Engineer: This site on a DUF1643 domain-containing protein from Paenibacillus sets a run of acidic side chains beside a patch of tyrosine, cysteine and proline. How does a nanobody satisfy both the charges and the nonpolar surface?

The target: MERNSRLLAILSWGGRTIIIEEILQVSARNIYDEEECCRYSLTRCWDSTKDKSTIIMFNPARVNPMPFRLGSTLSNIVSHLEKENVGSIEVVNLYPYVTDKKKSLPRSERKFNTKNFQYIKEAVNSSNIVVLFWGNDGIASRNPKFIKLLKENSEKLRCFRVTPKNCPDYIYGLSLKIHSLQKCTISENGDITIKN

The starting nanobody: QVQLQESGGGLVQPGGSLRLSCAASGDISKFYMMGWYRQSPGKQRELVATIRNSGTTNHVYSVKGRFTISRENAKNAWYLQMNSLKPEDTGVYYCHARLNDGSRSWGQGTQVTVSS

Co-folded model of the target and the binder:
């Protein structure tokens, strides 16, 4: 039985000349609240037979809705996750309000959002790997409910590096050559420490 | 406390145009999002369009190409230009603002009627 409805065409008679046609499907889902201008979840799946990873970022940016366009940062994270047998991602954010830049996030939108937290919780609980990638933060990542969720999923936690303020860093120009995914822990106050 | 007042509603034939205005009692540079909502009889209030302090606009699918939101900071006002009006656009239109301090403000509403 082929997993995930893959179609294989195998031709063989008298010799072992094999031409294989493989049809692969990509699924994409965005959960967006147009009234509040919030994106709660972005999901991409390219191999449902493999593991799922959550990626927790700071806040969503406006992106092209085309399923194959993730932007360079997410594409680079996916490249690292493919080495971890990951076939799908779910991007969630500390703050759900959609902006282009961190500094353009209105102060009133930079607070712990209970509805957004339910999406974070569902994503984390359904994933095999949780990549922490939000940069410096002193509000949502320090919330007791958020910290409890990550402590309960401690074996899943990964980041690439930690900032001087003990937050999981946001890395521009992430590359397979220079950076590697590291196991990490979260303390009672929300500080992130690399285990190795 | 910021107060919002709509104007420009009225009765119009299908295919016609109206321009709604929202005047604010305070400096709209302190708003990060301004918008228009509408409520048809027997239905819930729904978003029509928004404009951010950056100038970025968003229009719901049913009005794209027909309605345009704009603002004029010097007059502490924003507008909804409504063209190619349809009977389905009939309702009470409310202006709405999200302020940097976290508060939200609503206008009292202005009736738009598109008669068939």
């Amino acid at each position: 039985m082929e997993r995930n409805s893959r179609l294989l065409a195998i031709l063989s008679w008298g010799g072992r000349t094999i031409i294989i046609e493989e049809i692969l499907q990509v699924s994409a889902r965005n959960i967006y609240d147009e009234e509040e201008c919030c994106r709660y979840s972005l999901t991409r799946c390219w191999d449902s037979t493999k593991d799922k990873s959550t990626i927790i970022m700071f806040n969503p940016a406006r992106v092209n809705p085309m399923p194959f366009r993730l932007g360079s940062t997410l594409s680079n994270i996916v490249s690292h996750l493919e080495k971890e047998n990951v076939g799908s991602i779910e991007v969630v954010n500390l703050y759900p309000y959609v902006t282009d830049k961190k500094k353009s996030l209105p102060r009133s939108e930079r607070k712990f959002n209970t509805k957004n937290f339910q999406y974070i919780k569902e994503a984390v609980n359904s994933s095999n790997i949780v990549v922490l990638f939000w940069g410096n933060d002193g509000i949502a990542s320090r919330n007791p409910k958020f910290i409890k969720l990550l402590k309960e999923n401690s074996e899943k936690l990964r980041c690439f590096r930690v900032t001087p303020k003990n937050c999981p860093d946001y890395i521009y120009g992430l590359s397979l050559k220079i950076h590697s995914l590291q196991k990490c822990t979260i303390s009672e106050n929300g500080d992130i420490t690399i285990k190795n | 406390q910021v107060q919002l007042q709509e104007s420009g509603g009225g009765l119009v034939q299908p295919g016609g145009s109206l321009r709604l205005s929202c005047a604010a009692s305070g400096d709209i540079s302190k708003f990060y999002m301004m918008g228009w909502y509408r409520q048809s009889p027997g239905k819930q209030r729904e978003l029509v369009a928004t404009i951010r302090n950056s100038g970025t606009t968003n229009h719901v699918y049913s009005v794209k190409g027909r309605f345009t939101i704009s603002r004029e900071n010097a007059k502490n006002a924003w507008y909804l230009q409504m063209n190619s009006l349809k009977p389905e656009d009939t309702g009470v239109y409310y202006c709405h603002a999200r302020l940097n301090d976290g508060s939200r403000s609503w206008g009292q509403g202005t009736q738009v009627t598109v008669s068939s």

Analyst: At the outset, its framework Tyr37 and Leu47 rest on the target's acidic loop, Glu34 to Glu36, while CDR1 covers the patch and CDR3 supplies positive charge. Numbering is sequential along each chain. Every structure and change in binding here is a computer prediction, with no laboratory measurement behind it.

Engineer: What happens with Y32K, T56Q and R98D, one in each CDR?

Analyst: The design underperforms heavily in silico and has no reliable pose. Binder Tyr32 originally lies against target Tyr97, Pro106 and Glu109, Thr56 grazes target Arg62, and Arg98 forms salt bridges with target Glu36 and Glu109. An aspartate facing those acids is probably repelled, though the mutations cannot be judged separately.

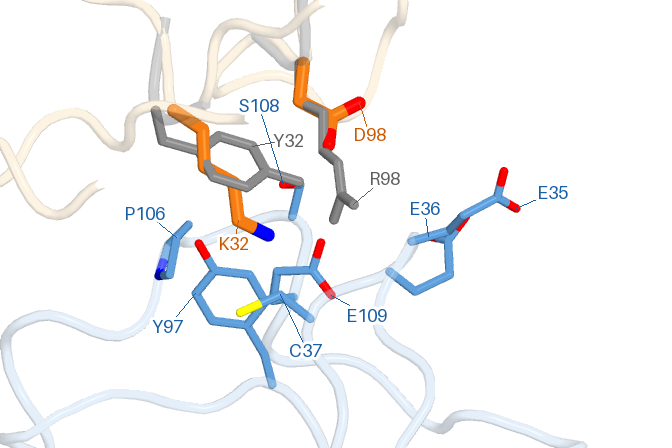
Y32K and R98D laid onto the earlier pose near target Glu36, Tyr97 and Glu109, with old side chains gray, new ones orange and target residues blue. Throughout, dashed lines are the polar contacts of just the one model drawn; some don't hold up in repeat predictions, and the text doesn't count them.

Engineer: And R52M alone, in CDR2?

Analyst: It also underperforms the starting design by a wide margin, with no dependable placement. Binder Arg52 sits near the like charge of target Arg62, but it hydrogen-bonds to the target's Val98 backbone. Methionine cannot make that bond, which may matter in this setting.

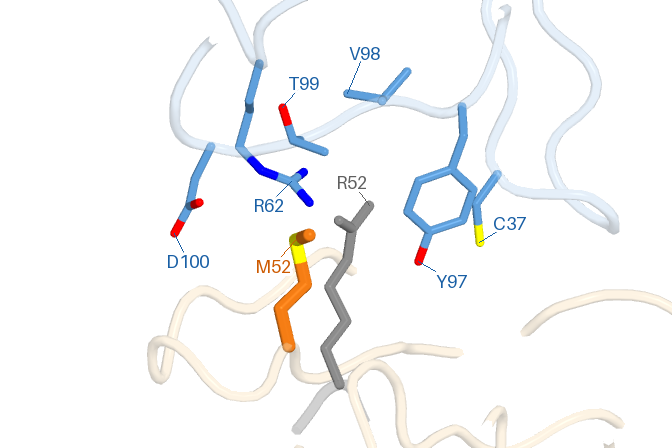
R52M with target Arg62, Tyr97 and Val98.

Engineer: How about M33I in CDR1, with T50N and T56L in CDR2?

Analyst: This design outperforms the start in silico and becomes the incumbent. Like methionine, Ile33 nestles against target Cys37 and Tyr97. Asn50 reaches the target's Glu34 backbone with a hydrogen bond threonine lacked, while Leu56 has no lasting partner. Binder Arg52 leaves target Arg62 and engages Cys37 and Tyr97, and binder Asn100 gains a backbone-to-backbone bond with target Ser108. No single mutation can take the credit.

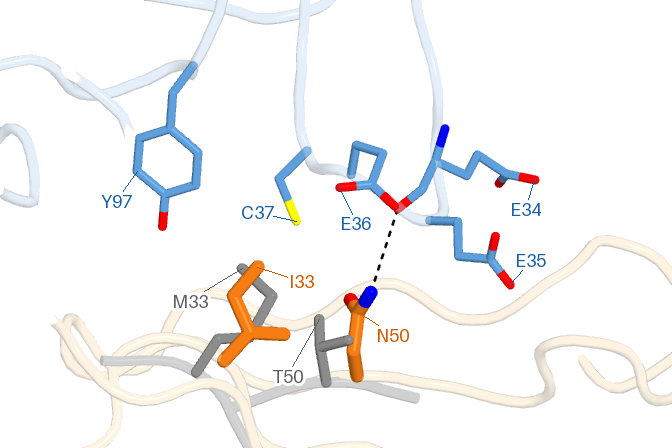
M33I and T50N with target Glu34, Cys37 and Tyr97.

Engineer: What does G102S do in CDR3?

Analyst: It underperforms the incumbent. Either residue only brushes target Ser108, but the new hydrogen bonds from binder Arg52 to target Tyr97 and binder Asn100 to target Ser108 disappear. Glycine may permit a loop shape that serine disfavors.

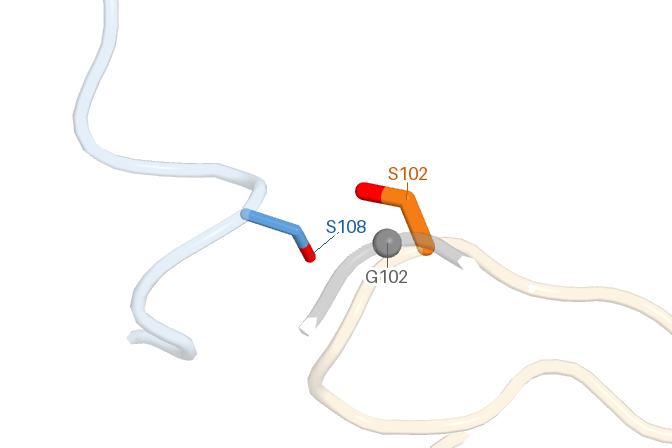
G102S beside target Ser108.

Engineer: And R52M, this time on the current incumbent?

Analyst: Here it outperforms in silico and is carried forward. Met52 gives up arginine's hydrogen bonds to target Tyr97 and Val98 and lies against Cys37 and Tyr97. Binder Asn53 now bonds to that tyrosine and the target's Ser104 backbone, and the binder's Tyr32 backbone also bonds to Tyr97, although binder Asn58 loses its bond to target Glu34. The three earlier mutations seem to create a setting in which a nonpolar side chain fits, so one substitution can have opposite effects in two backgrounds.

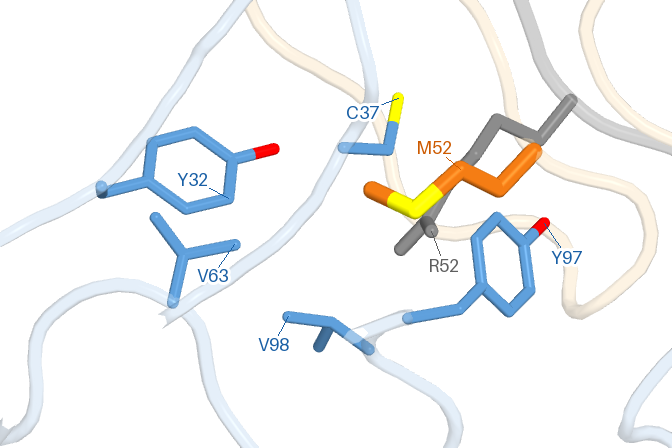
R52M with target Cys37, Val63, Tyr97 and Val98.

Engineer: What about N50T and N53T in CDR2, plus L99F in CDR3?

Analyst: The combination underperforms badly, leaving the pose uncertain. It replaces both asparagines that hydrogen-bond to the target, at Glu34, Tyr97 and Ser104, and adds bulk where binder Leu99 skims target Ser108. Threonine may be too short for those bonds, but the cause is not isolated.

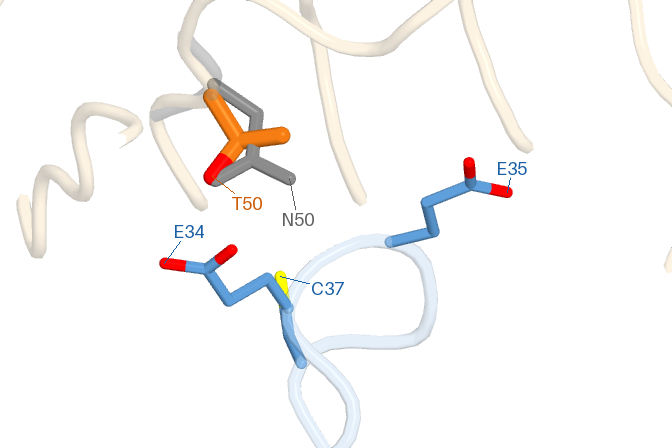
N50T laid onto the earlier pose near target Glu34, Glu35 and Cys37.

Engineer: How does N100Q in CDR3 compare?

Analyst: In silico, it underperforms the incumbent. Glutamine keeps asparagine's contact with target Pro106 and its backbone hydrogen bonds to target Ser108, so the contacts do not explain the drop.

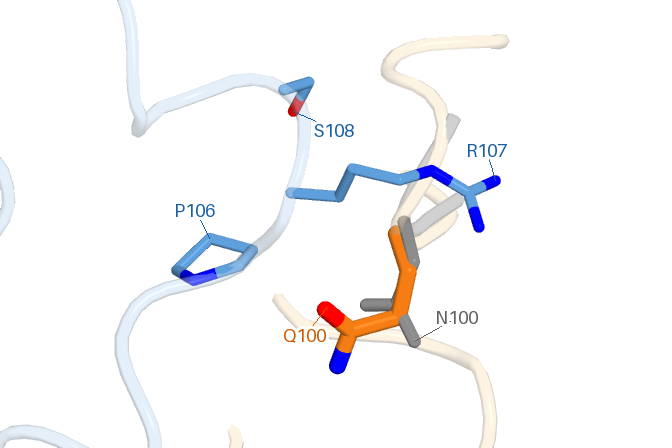
N100Q with target Pro106, Arg107 and Ser108.

Engineer: And Y32F, which removes a hydroxyl from CDR1?

Analyst: That design underperforms too. The ring still covers target Tyr97, Pro106 and Glu109, but the hydrogen bonds to Glu109 and Tyr97 go, as does the backbone pairing of binder Asn100 with target Ser108. Binder Met52 and Leu56 pick up contacts with target Val98 and Thr99, apparently without compensating. The hydroxyl likely helps fix the ring against the acid.

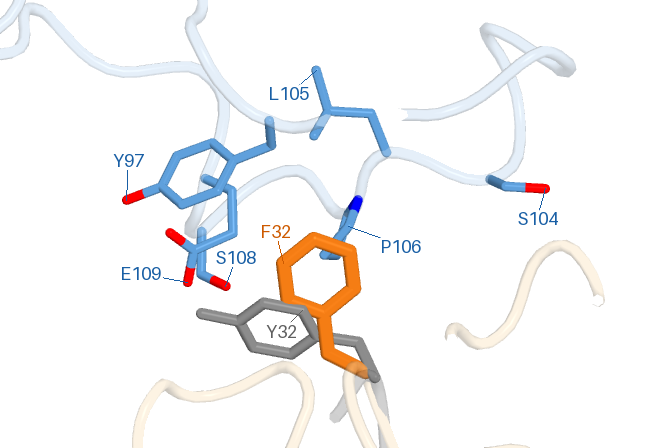
Y32F with target Tyr97, Pro106, Ser108 and Glu109.

Engineer: Suppose Y32F comes with M52R and N100D.

Analyst: The design underperforms severely, and the model cannot place it with confidence. Besides losing the hydroxyl, it returns a charge to where Met52 meets target Cys37 and Tyr97, and adds an acid beside target Pro106 and Ser108 on an already acidic surface. Any of these could contribute.

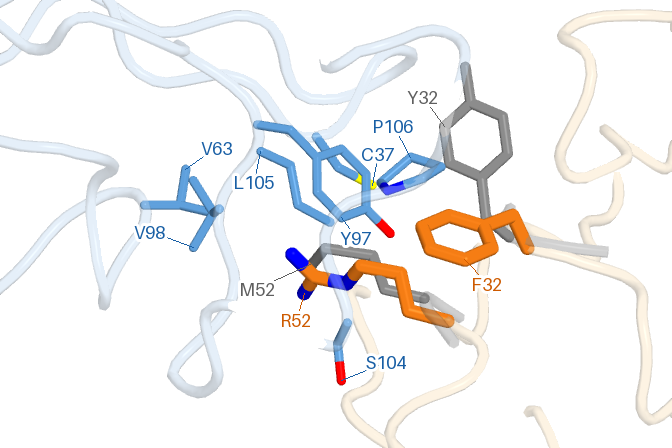
Y32F and M52R with target Cys37, Tyr97, Val98 and Pro106.

Engineer: What is the effect of N50G in CDR2?

Analyst: Alone, it underperforms by a large margin in silico, with no trustworthy pose. Glycine has no amide to reach the target's Glu34 backbone. The starting design docks without that bond, so I infer that the incumbent's arrangement has come to depend on Asn50, or that glycine loosens CDR2.

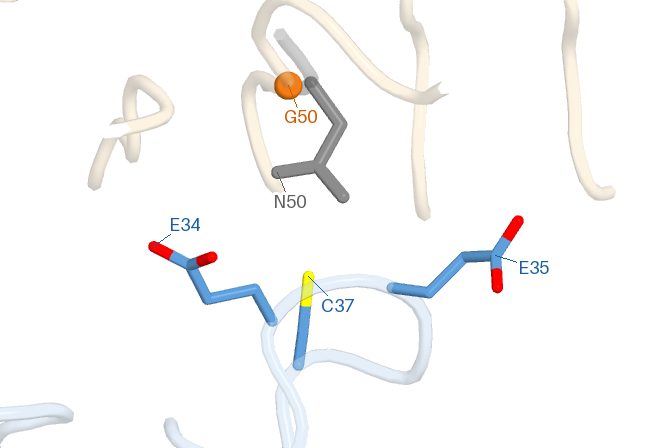
N50G with target Glu34, Glu35 and Cys37.

Engineer: And K30S in CDR1?

Analyst: It performs on a par with the incumbent, which stays. Neither side chain keeps in touch with the target, so this positive charge seems too remote to matter.

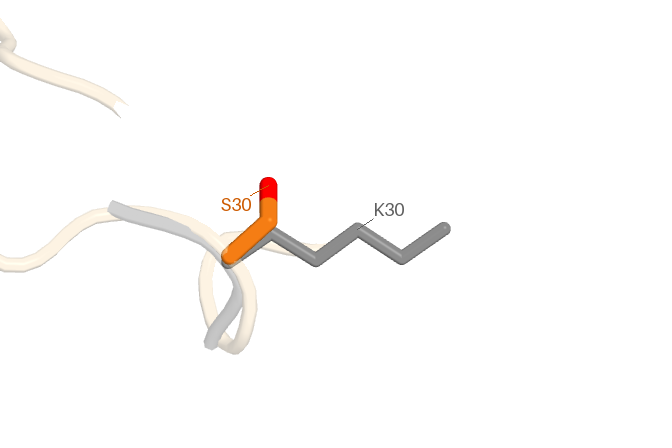
K30S, with no target residue close enough to draw.

Engineer: What does L56N do in CDR2?

Analyst: The design underperforms sharply. Leucine lightly touches target Ala61 and Val98, whereas asparagine just reaches target Asp100. A nonpolar side chain may suit this edge better, but such faint contacts do not account for so large a loss.

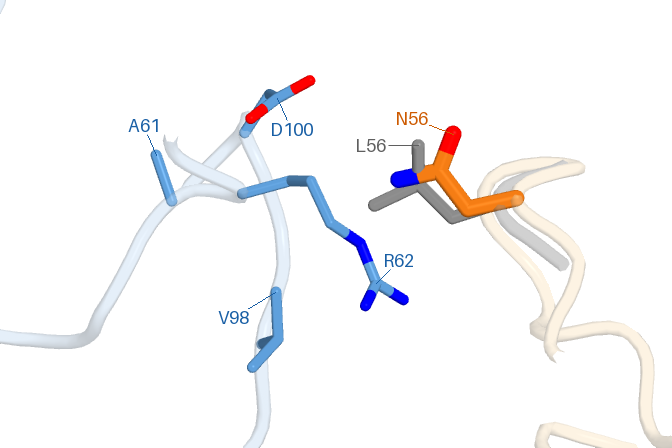
L56N with target Ala61, Val98 and Asp100.

Engineer: How does I33F fare in CDR1?

Analyst: It greatly underperforms in silico, and no convincing pose emerges. Methionine and isoleucine both fit against target Cys37 and Tyr97, so a rigid aromatic ring is probably too bulky for that space.

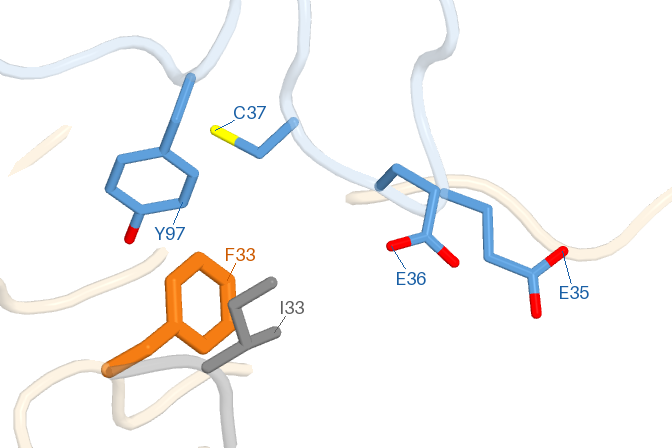
I33F with target Glu35, Glu36, Cys37 and Tyr97.

Engineer: Take M52L, N53F and L56N together, all in CDR2.

Analyst: They underperform by a long way, with the placement unresolved. Leucine branches where Met52 meets target Cys37 and Tyr97, and phenylalanine cannot reproduce Asn53's side-chain hydrogen bonding. However, L56N causes a large drop by itself, so this says little about the other two.

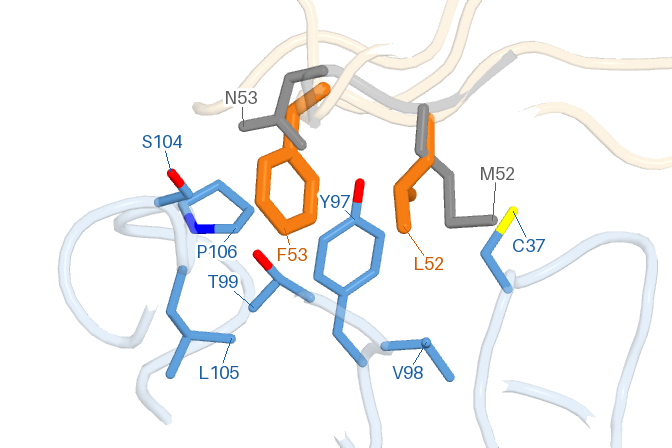
M52L and N53F laid onto the earlier pose near target Cys37, Tyr97 and Ser104.

Engineer: And L56I in CDR2, with G102N and R104K in CDR3?

Analyst: This design underperforms drastically in silico and lacks a credible pose. Binder Leu56 and Gly102 touch the target only lightly, while binder Arg104 forms a salt bridge with target Glu36. Lysine preserves that charge. Replacing the glycine is suspect, given G102S, but the blame cannot be assigned.

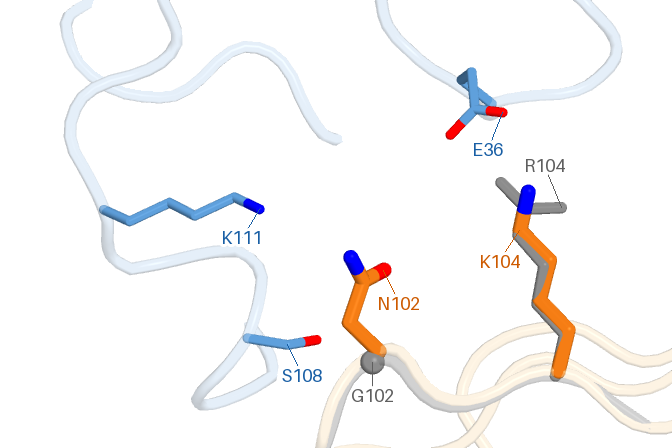
G102N and R104K laid onto the earlier pose near target Glu36, Ser108 and Lys111.

Engineer: What about L99Q in CDR3?

Analyst: It outperforms the incumbent in silico and replaces it. Glutamine, like leucine, only grazes target Ser108. Elsewhere, binder Tyr37 gains a hydrogen bond to target Glu35 and binder Arg98 bonds to that residue's backbone, while the salt bridge from binder Arg104 to target Glu36 is lost. The benefit looks indirect, perhaps a resettling of CDR3 against the acidic loop.

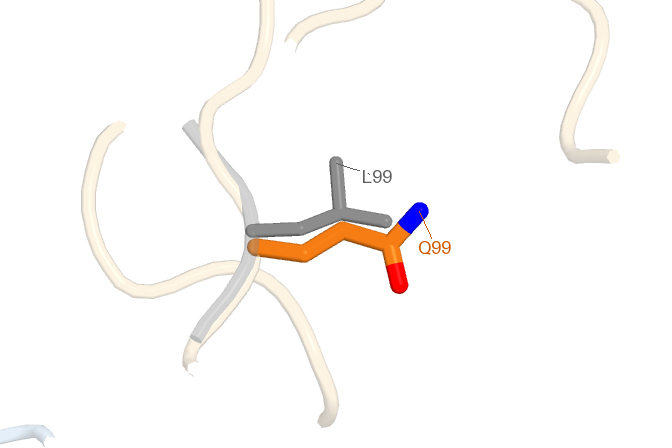
L99Q, with no target residue close enough to draw.

Engineer: And R98K, next door in CDR3?

Analyst: The design roughly matches the incumbent and is not carried forward. Lysine keeps the salt bridges to target Glu36 and Glu109 but loses the bond to the Glu35 backbone, and binder Tyr37 also lets go of Glu35. In exchange, binder Ile33 touches target Glu36 and binder Arg104 bridges to it again. Positive charge appears to be the main requirement here.

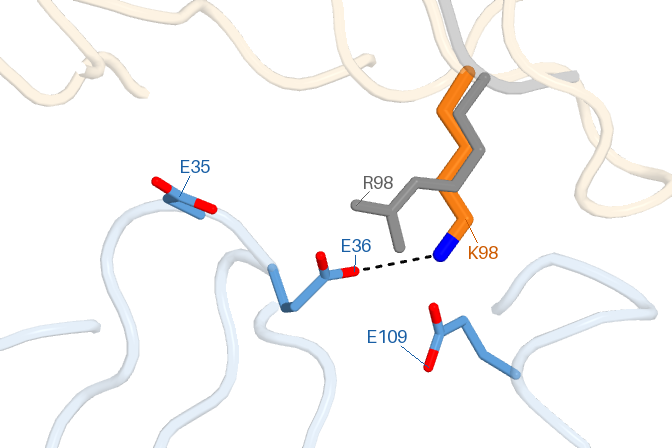
R98K with target Glu35, Glu36 and Glu109.

Engineer: Which design is best overall?

Analyst: The one carrying M33I, T50N, R52M, T56L and L99Q. It far outperforms the start in silico and has a confidently predicted interface.

Its sequence: QVQLQESGGGLVQPGGSLRLSCAASGDISKFYIMGWYRQSPGKQRELVANIMNSGLTNHVYSVKGRFTISRENAKNAWYLQMNSLKPEDTGVYYCHARQNDGSRSWGQGTQVTVSS

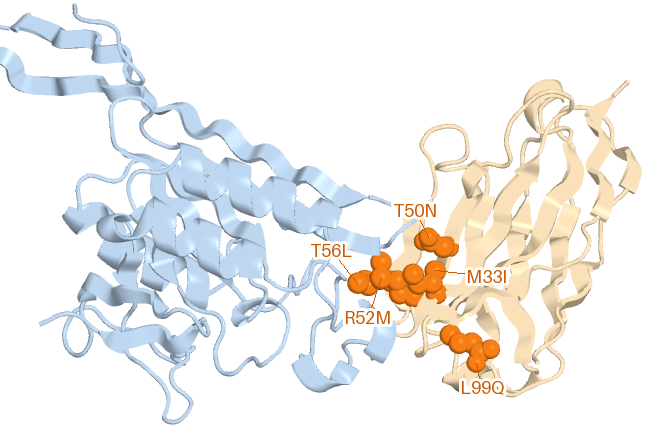
The whole final complex, with the target pale blue, the binder pale orange and side chains that differ from the start as orange spheres.

Engineer: So what does this target want from a binder?

Analyst: For the patch, the predictions favor a tyrosine at binder position 32, spanning target Tyr97 and Pro106 and hydrogen-bonding to Ser108 and Glu109. They favor aliphatic side chains against target Cys37 and Tyr97: isoleucine at 33 and, once its surroundings suit it, methionine at 52.

For the acids, they favor arginine or lysine at binder position 98, between target Glu36 and Glu109, with binder Asn50 bonding to the Glu34 backbone and framework Tyr37 and Leu47 lying along that loop. Binder Asn100 pairs its backbone with target Ser108. Leucine at 56, glutamine at 99 and glycine at 102 are preferred despite making little contact.

In the binder, the predictions argue against phenylalanine at 32 or 33, glycine at 50, asparagine at 56, glutamine at 100 and serine at 102. New acids facing the target's glutamates also look unfavorable, though they appear only alongside other mutations.